Refining a minibinder against a DUF4376 domain-containing protein

The starting design is a 69-residue minibinder that lays its third helix along a DUF4376 domain-containing protein from Caudoviricetes, with support from its first two helices. Every structure and binding outcome here is computed, not measured in a laboratory.

Target: MIYDSLPIQDKELIMQGFNKMQPNNQDALISAIARKQGITLWQVKPEDILKYHKELKTAMMDEFADVYIKLGFKSVNGHRYRLNENDQINFLGKKDWLRDHPEATEVPWKTEDVGYIVHTREDWLVVQAEAYTHKETQLFKYNEKVTAIHNATTHEDLVAVSWTGEAPNK

Starting design: MDILDEIEARADKLPPNATREEIRAVVEEVMREHYGPDLDEDQQEATEDVVDVVKLQHRLKALKEFGDQ

Backbone model:
Amino acid sequence: MIYDSLPIQDKELIMQGFNKMQPNNQDALISAIARKQGITLWQVKPEDILKYHKELKTAMMDEFADVYIKLGFKSVNGHRYRLNENDQINFLGKKDWLRDHPEATEVPWKTEDVGYIVHTREDWLVVQAEAYTHKETQLFKYNEKVTAIHNATTHEDLVAVSWTGEAPNK
Amino acid sequence: MDILDEIEARADKLPPNATREEIRAVVEEVMREHYGPDLDEDQQEATEDVVDVVKLQHRLKALKEFGDQ
């Protein structure tokens, strides 16, 4: 995960927000921002720090979305399907292949719970549509989290943004 | 119930100082319930990624509880 490779001041910013950071870590963070932006220490403004916090949280939400897309989904047929990058390519490739082969009535495909099973063409196309819907659902959730990040005006608001938490309010 | 919601619900019952291994045990239990007792290499890798996400969110909740700190 990106978080584990970050320097201590970035971790503290993510978990506690700028105002609750230790003073030496606040100084380290400002110095790191200045170096990244090619500006002097005294040119780093509060809005630069907030923007950096937003960038870190956005990168984390992007990574979490990827994890949950790849974990896959449970079909209405009761089986579970993996959806890593290769699976996504293979779903598209098989759908394309089926378009060119109307005679094909069966599709062997791996499930995560019982291994390879033979699907009818029609049942497999349902699974393929579910795979797309699963990915789209995670991307919509990602967009909601990024919107919350974009709209945040305080470091405390950014700390509160989480992927697995309950809705923040009614 | 979605597998992620189930993982989160069980992880929320862990104490604030839960270790990575305690969080892993929760995640693995749910993974095995949904995928079977013998997780393959890809399922084990997915487990580690999910453990990382859950650990970070659990730590955040713990910091908020102690601190309003």

Binder L4, M31, V53 and L56 cover a hydrophobic patch formed by target F64, V67, Y68 and L71. On one flank, binder Y35, D42 and Q43 meet the charged target residues R80, R82 and E112. On the other, binder L60 and L63 rest on target M15. Each step makes several swaps in the parent, the best binder so far. Residues belong to the binder unless marked as the target's.

Step 1 is E8->D/V53->L/K55->L, and its predicted consequence for complex formation is a loss. In the parent, E8 touches target T164, V53 sits on the hydrophobic patch and K55 grazes target D4. The variant cannot be placed reliably, so contacts offer no explanation.

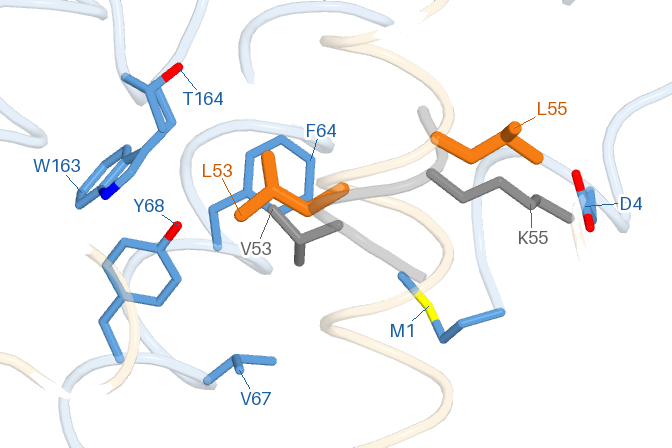
V53->L/K55->L near target D4, F64, V67 and Y68, with old side chains gray, new ones orange and target residues blue. In every panel, a dashed line is a polar contact in that particular model; a bond that most other predictions lack is treated as absent in the text.

In step 2, L4->R/E8->T/V53->W appears detrimental to predicted binding. Again no dependable pose emerges. A charge and a bulky ring may fit poorly where L4 and V53 meet the hydrophobic patch, but that is conjecture.

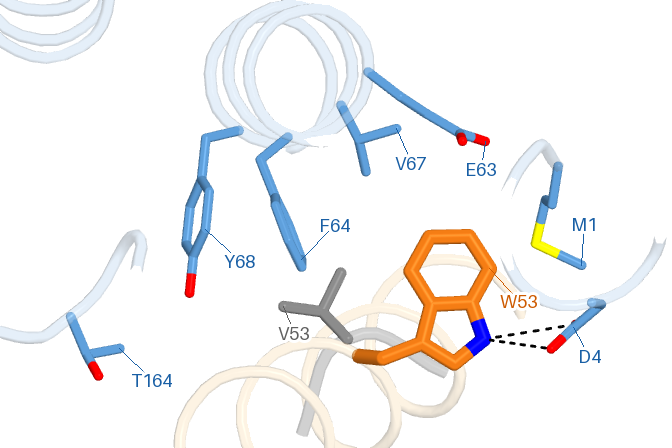
V53->W beside target F64, V67 and Y68.

Step 3 models L4->I/D52->Y/L60->Y, which is predicted to enhance binding. D52 lies near target D4, acid against acid. Y52 instead packs against target M1, Y3, D4, E63 and F64, and hydrogen-bonds to target E63 and the backbone of target I2 and Y3. I4 keeps the leucine's partners, while Y60 leaves target M15 for target V159 and A160. Trading repulsion for packing plausibly helps, though no swap is isolated. This becomes the parent.

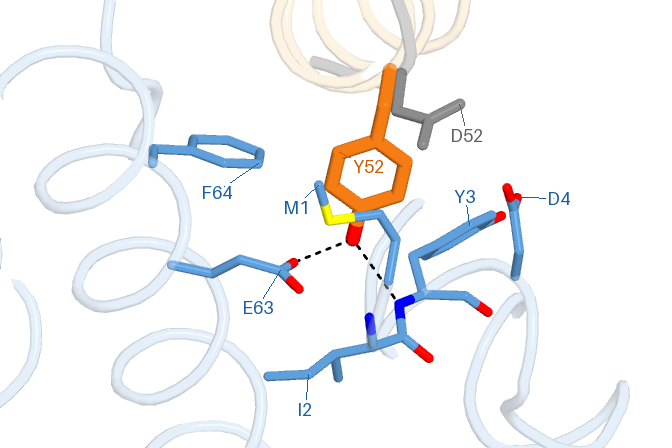
D52->Y among target M1, I2, Y3, D4, E63 and F64.

Step 4, Q57->E/Y60->L, greatly improves predicted affinity. Where Q57 only brushes the surface, E57 settles against target F64, S162 and W163, hydrogen-bonding to the backbone of target W163 and T164 and to the latter's side chain. A carboxylate accepts hydrogen bonds on both oxygens, which probably suits this loop. L60 returns to target M15, R20 forms a salt bridge with target D4, and K64 bonds to the backbone of target A160. Both swaps carry forward.

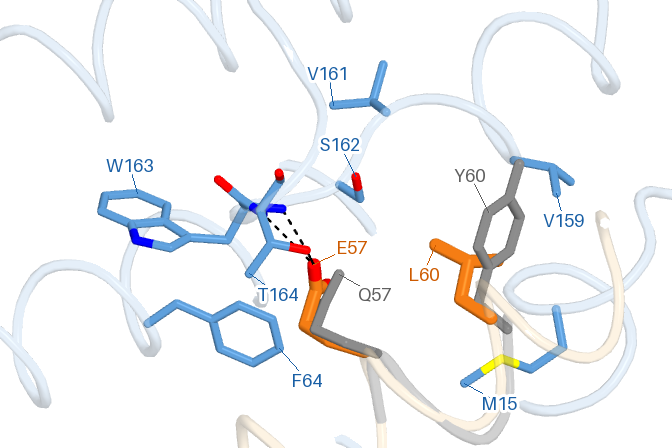
Q57->E/Y60->L with target M15, F64, S162, W163 and T164.

In step 5, the computed outcome of I3->L/Y52->D/L56->N for target engagement is a loss. L3 keeps the same partners, but D52 gives up the tyrosine's hydrogen bonds and again faces the like charge of target D4. Polar N56 retains target Y3 while losing target M15 and F64. Either change could be costly, and the parent stays.

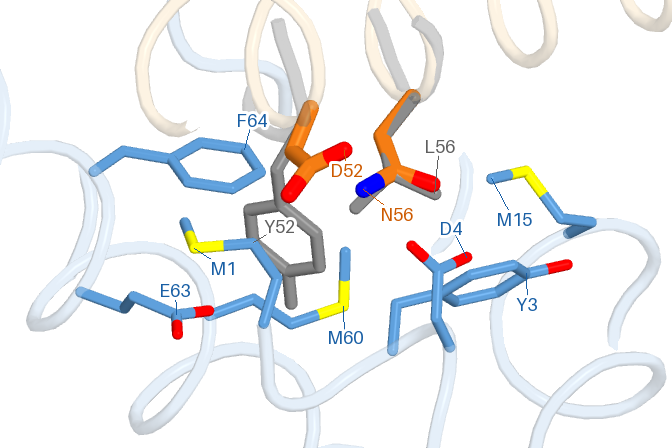
Y52->D/L56->N with target Y3, D4, M15, E63 and F64.

Step 6 is I4->L/Y35->R/E57->Q, and its predicted consequence is a large loss. L4 lets go of target L71, and R35 pairs with target E112 but sits near the positive target R80. Q57 keeps the backbone bond to target W163 but none to target T164, suggesting that an amide cannot fully replace the carboxylate.

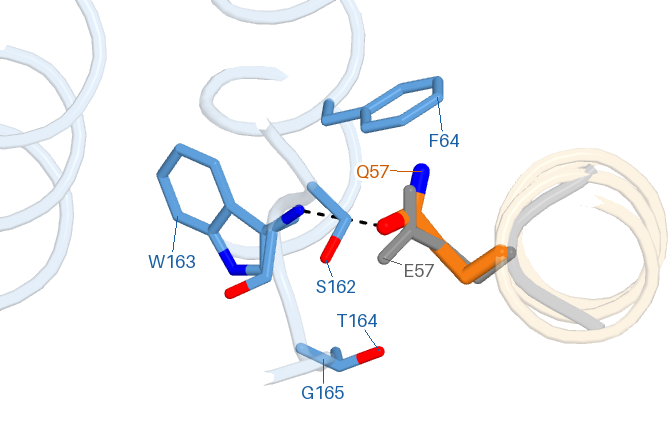
E57->Q beside target S162, W163 and T164.

In step 7, H34->Q/V53->M/L63->V appears detrimental to modelled binding. Q34 still touches target R80. M53 keeps target F64 but loses target V67 and Y68, and the shorter V63 scarcely reaches target M15. Thinner hydrophobic coverage is a likely cause.

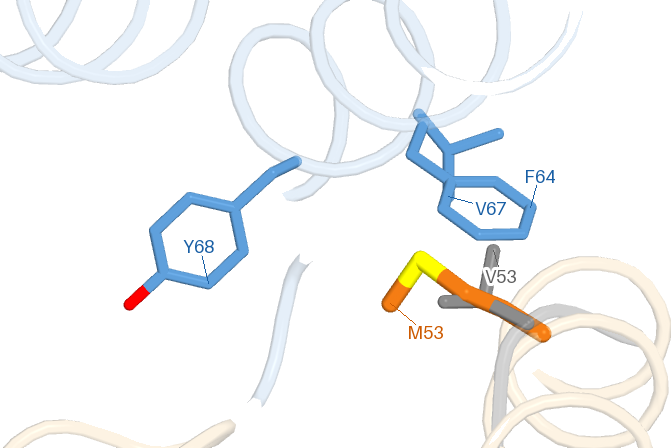
V53->M with target F64, V67 and Y68.

Step 8 models V53->L/L56->I/E57->N, which is predicted to impair binding severely. L53 covers the valine's patch and more, but I56 loses target M15 and F64, and Y52 parts from target E63. N57, shorter and neutral, still bonds to the loop yet misses the backbone of target T164. These losses may outweigh the added packing.

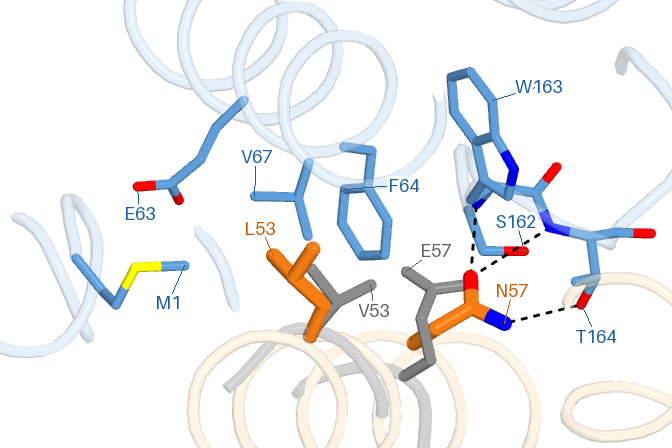
V53->L/E57->N with target F64, V67, W163 and T164.

Step 9, R32->E/Y35->F/V53->Q, greatly weakens predicted affinity. Position 32 makes no lasting contact either way. F35 lacks the hydroxyl that bonds to the backbone of target L71, and Q53 abandons the hydrophobic patch to bond with target W163 and T164. The binder shifts, perhaps because a polar residue anchors this central position poorly.

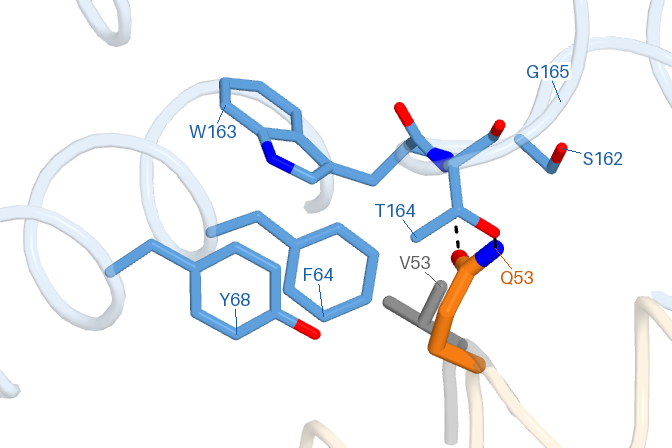
V53->Q near target F64, Y68, W163 and T164, with the old binder laid onto the new pose.

In step 10, the computed outcome of H34->N/L56->A/E57->Y is a large loss. N34 adds a hydrogen bond to target R80, but little A56 no longer reaches target Y3 or M15. Y57 leans on target T164 and G165 without any of the glutamate's hydrogen bonds, so bulk seems a poor substitute.

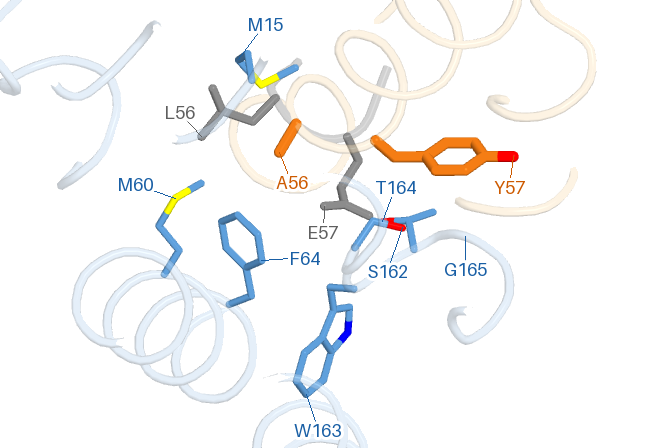
L56->A/E57->Y with target M15, F64, T164 and G165.

Step 11 is I3->Y/Y52->V/E57->M, and its predicted consequence for complex formation is a loss. The new tyrosine bonds to target E112, but V52 hardly meets the target, and nonpolar M57 touches target F64 and T164 without bonding to the loop. The pose shifts, and new polar contacts, including a salt bridge from D2 to target R80, may partly compensate.

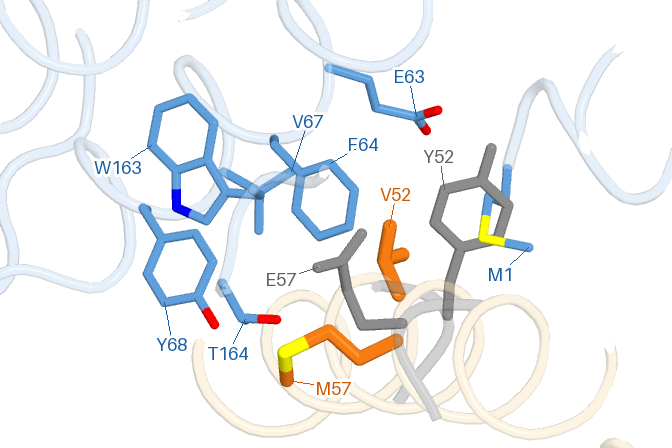
Y52->V/E57->M with target M1, E63, F64 and T164.

In step 12, Q43->Y/V50->K/E57->N appears strongly detrimental to predicted binding. Y43 forfeits the glutamine's hydrogen bonds to target E112, while K50 leaves target L71 to pair with that acid. In a shifted pose, N57 bonds to target Y68 instead of the loop. Disturbing both flanks at once probably explains the drop.

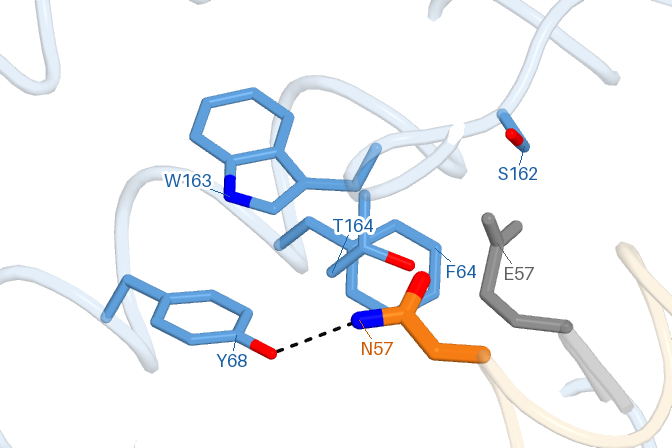
E57->N among target F64, Y68, W163 and T164.

Step 13 models R20->M/L56->K/L60->F, which is expected to impair binding severely. M20 loses the salt bridge to target D4. K56 exchanges target M15 for target M60, bringing a charge into hydrophobic surroundings, which is likely costly. F60 adds target I14, M60 and F64 to its neighbors, but the broader contact does not rescue the variant.

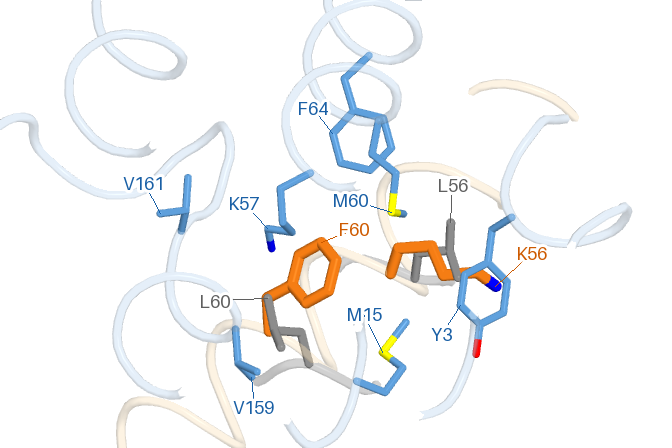
L56->K/L60->F with target Y3, M15, M60 and F64.

Step 14, A46->M/Y52->V, sharply weakens predicted affinity. M46 makes fuller contact with target L71 than alanine does, but V52 keeps only target M1, and L56 slips off target M15. Losing the tyrosine's reach and hydrogen bonds is the likelier cause.

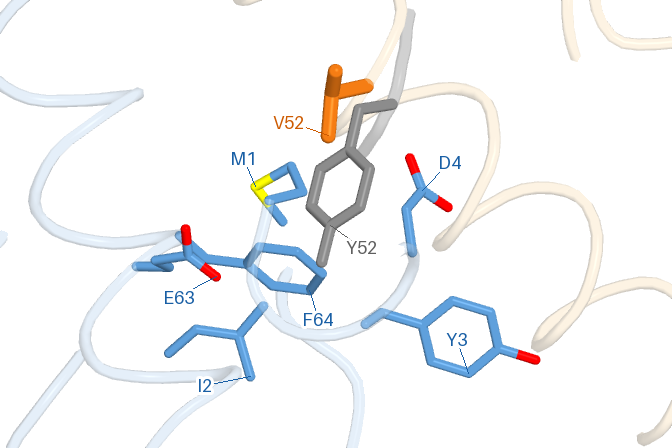
Y52->V beside target M1, Y3, D4 and E63.

In step 15, the computed outcome of Y35->N/V53->L/R59->K for target engagement is an improvement. N35 hydrogen-bonds to target R80 in place of the backbone of target L71. L53 holds the same hydrophobic patch as valine, and K59 stays on target M15. Elsewhere, D2 gains a salt bridge to target R80 and a bond to the backbone of target K74, and D40 escapes the like charge of target E112, although Y52 loses some packing. Since L53 also appears in the losses of steps 1 and 8, the rearranged charged flank may matter more. This becomes the parent.

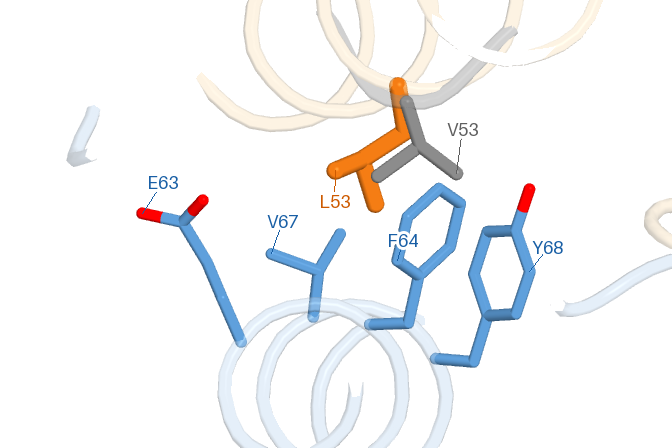
V53->L with target E63, F64, V67 and Y68.

Step 16 is E8->Y/Y52->M/L60->Y, and its predicted consequence is a large loss. Y8 adds a hydrogen bond to target Y68, and Y60 leaves target M15 to bond with the backbone of target A160. M52 retains only target M1, and D2 loses its new bonds. The added tyrosines apparently cannot make up for this, and the parent stays.

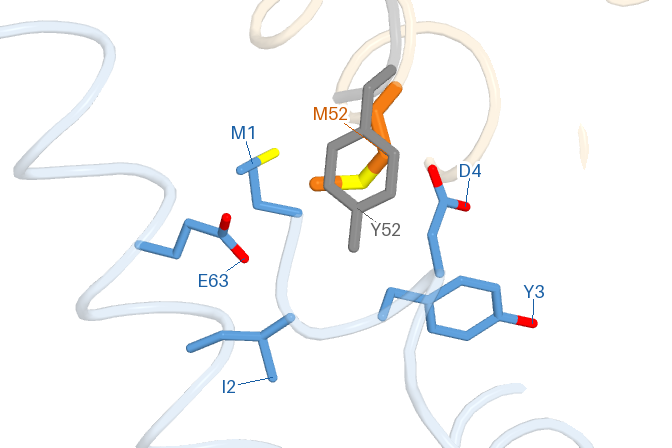
Y52->M beside target M1, I2, Y3, D4 and E63.

The best design overall comes from step 15. It differs from the start by L4->I/Y35->N/D52->Y/V53->L/Q57->E/R59->K and is predicted to bind far better, with a confidently modelled interface.

Final design: MDIIDEIEARADKLPPNATREEIRAVVEEVMREHNGPDLDEDQQEATEDVVYLVKLEHKLKALKEFGDQ

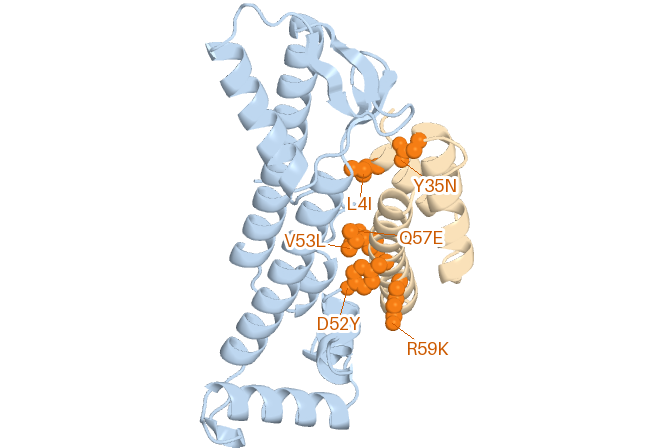
The final complex, with the target pale blue, the binder pale orange and side chains that differ from the start as orange spheres.

For this target, the predictions favor a hydrophobic center held between hydrogen-bonding anchors, though grouped swaps make each preference an inference. Tyrosine at binder position 52 engages the target's N-terminal backbone and target E63, and glutamate at 57 grips the loop at target W163 and T164. Every step that replaces either fares worse. The center favors valine or leucine at 53 over target F64, V67 and Y68, with leucine at 56 against target Y3 and leucines at 60 and 63 on target M15. The charged flank suits polar or acidic partners: D2 and N35 for target R80, D42 for target R82, and Q43 for target E112. The predictions disfavor an acid at 52 facing target D4, polar or charged side chains at 53 and 56, and extra contacts bought at the cost of either anchor.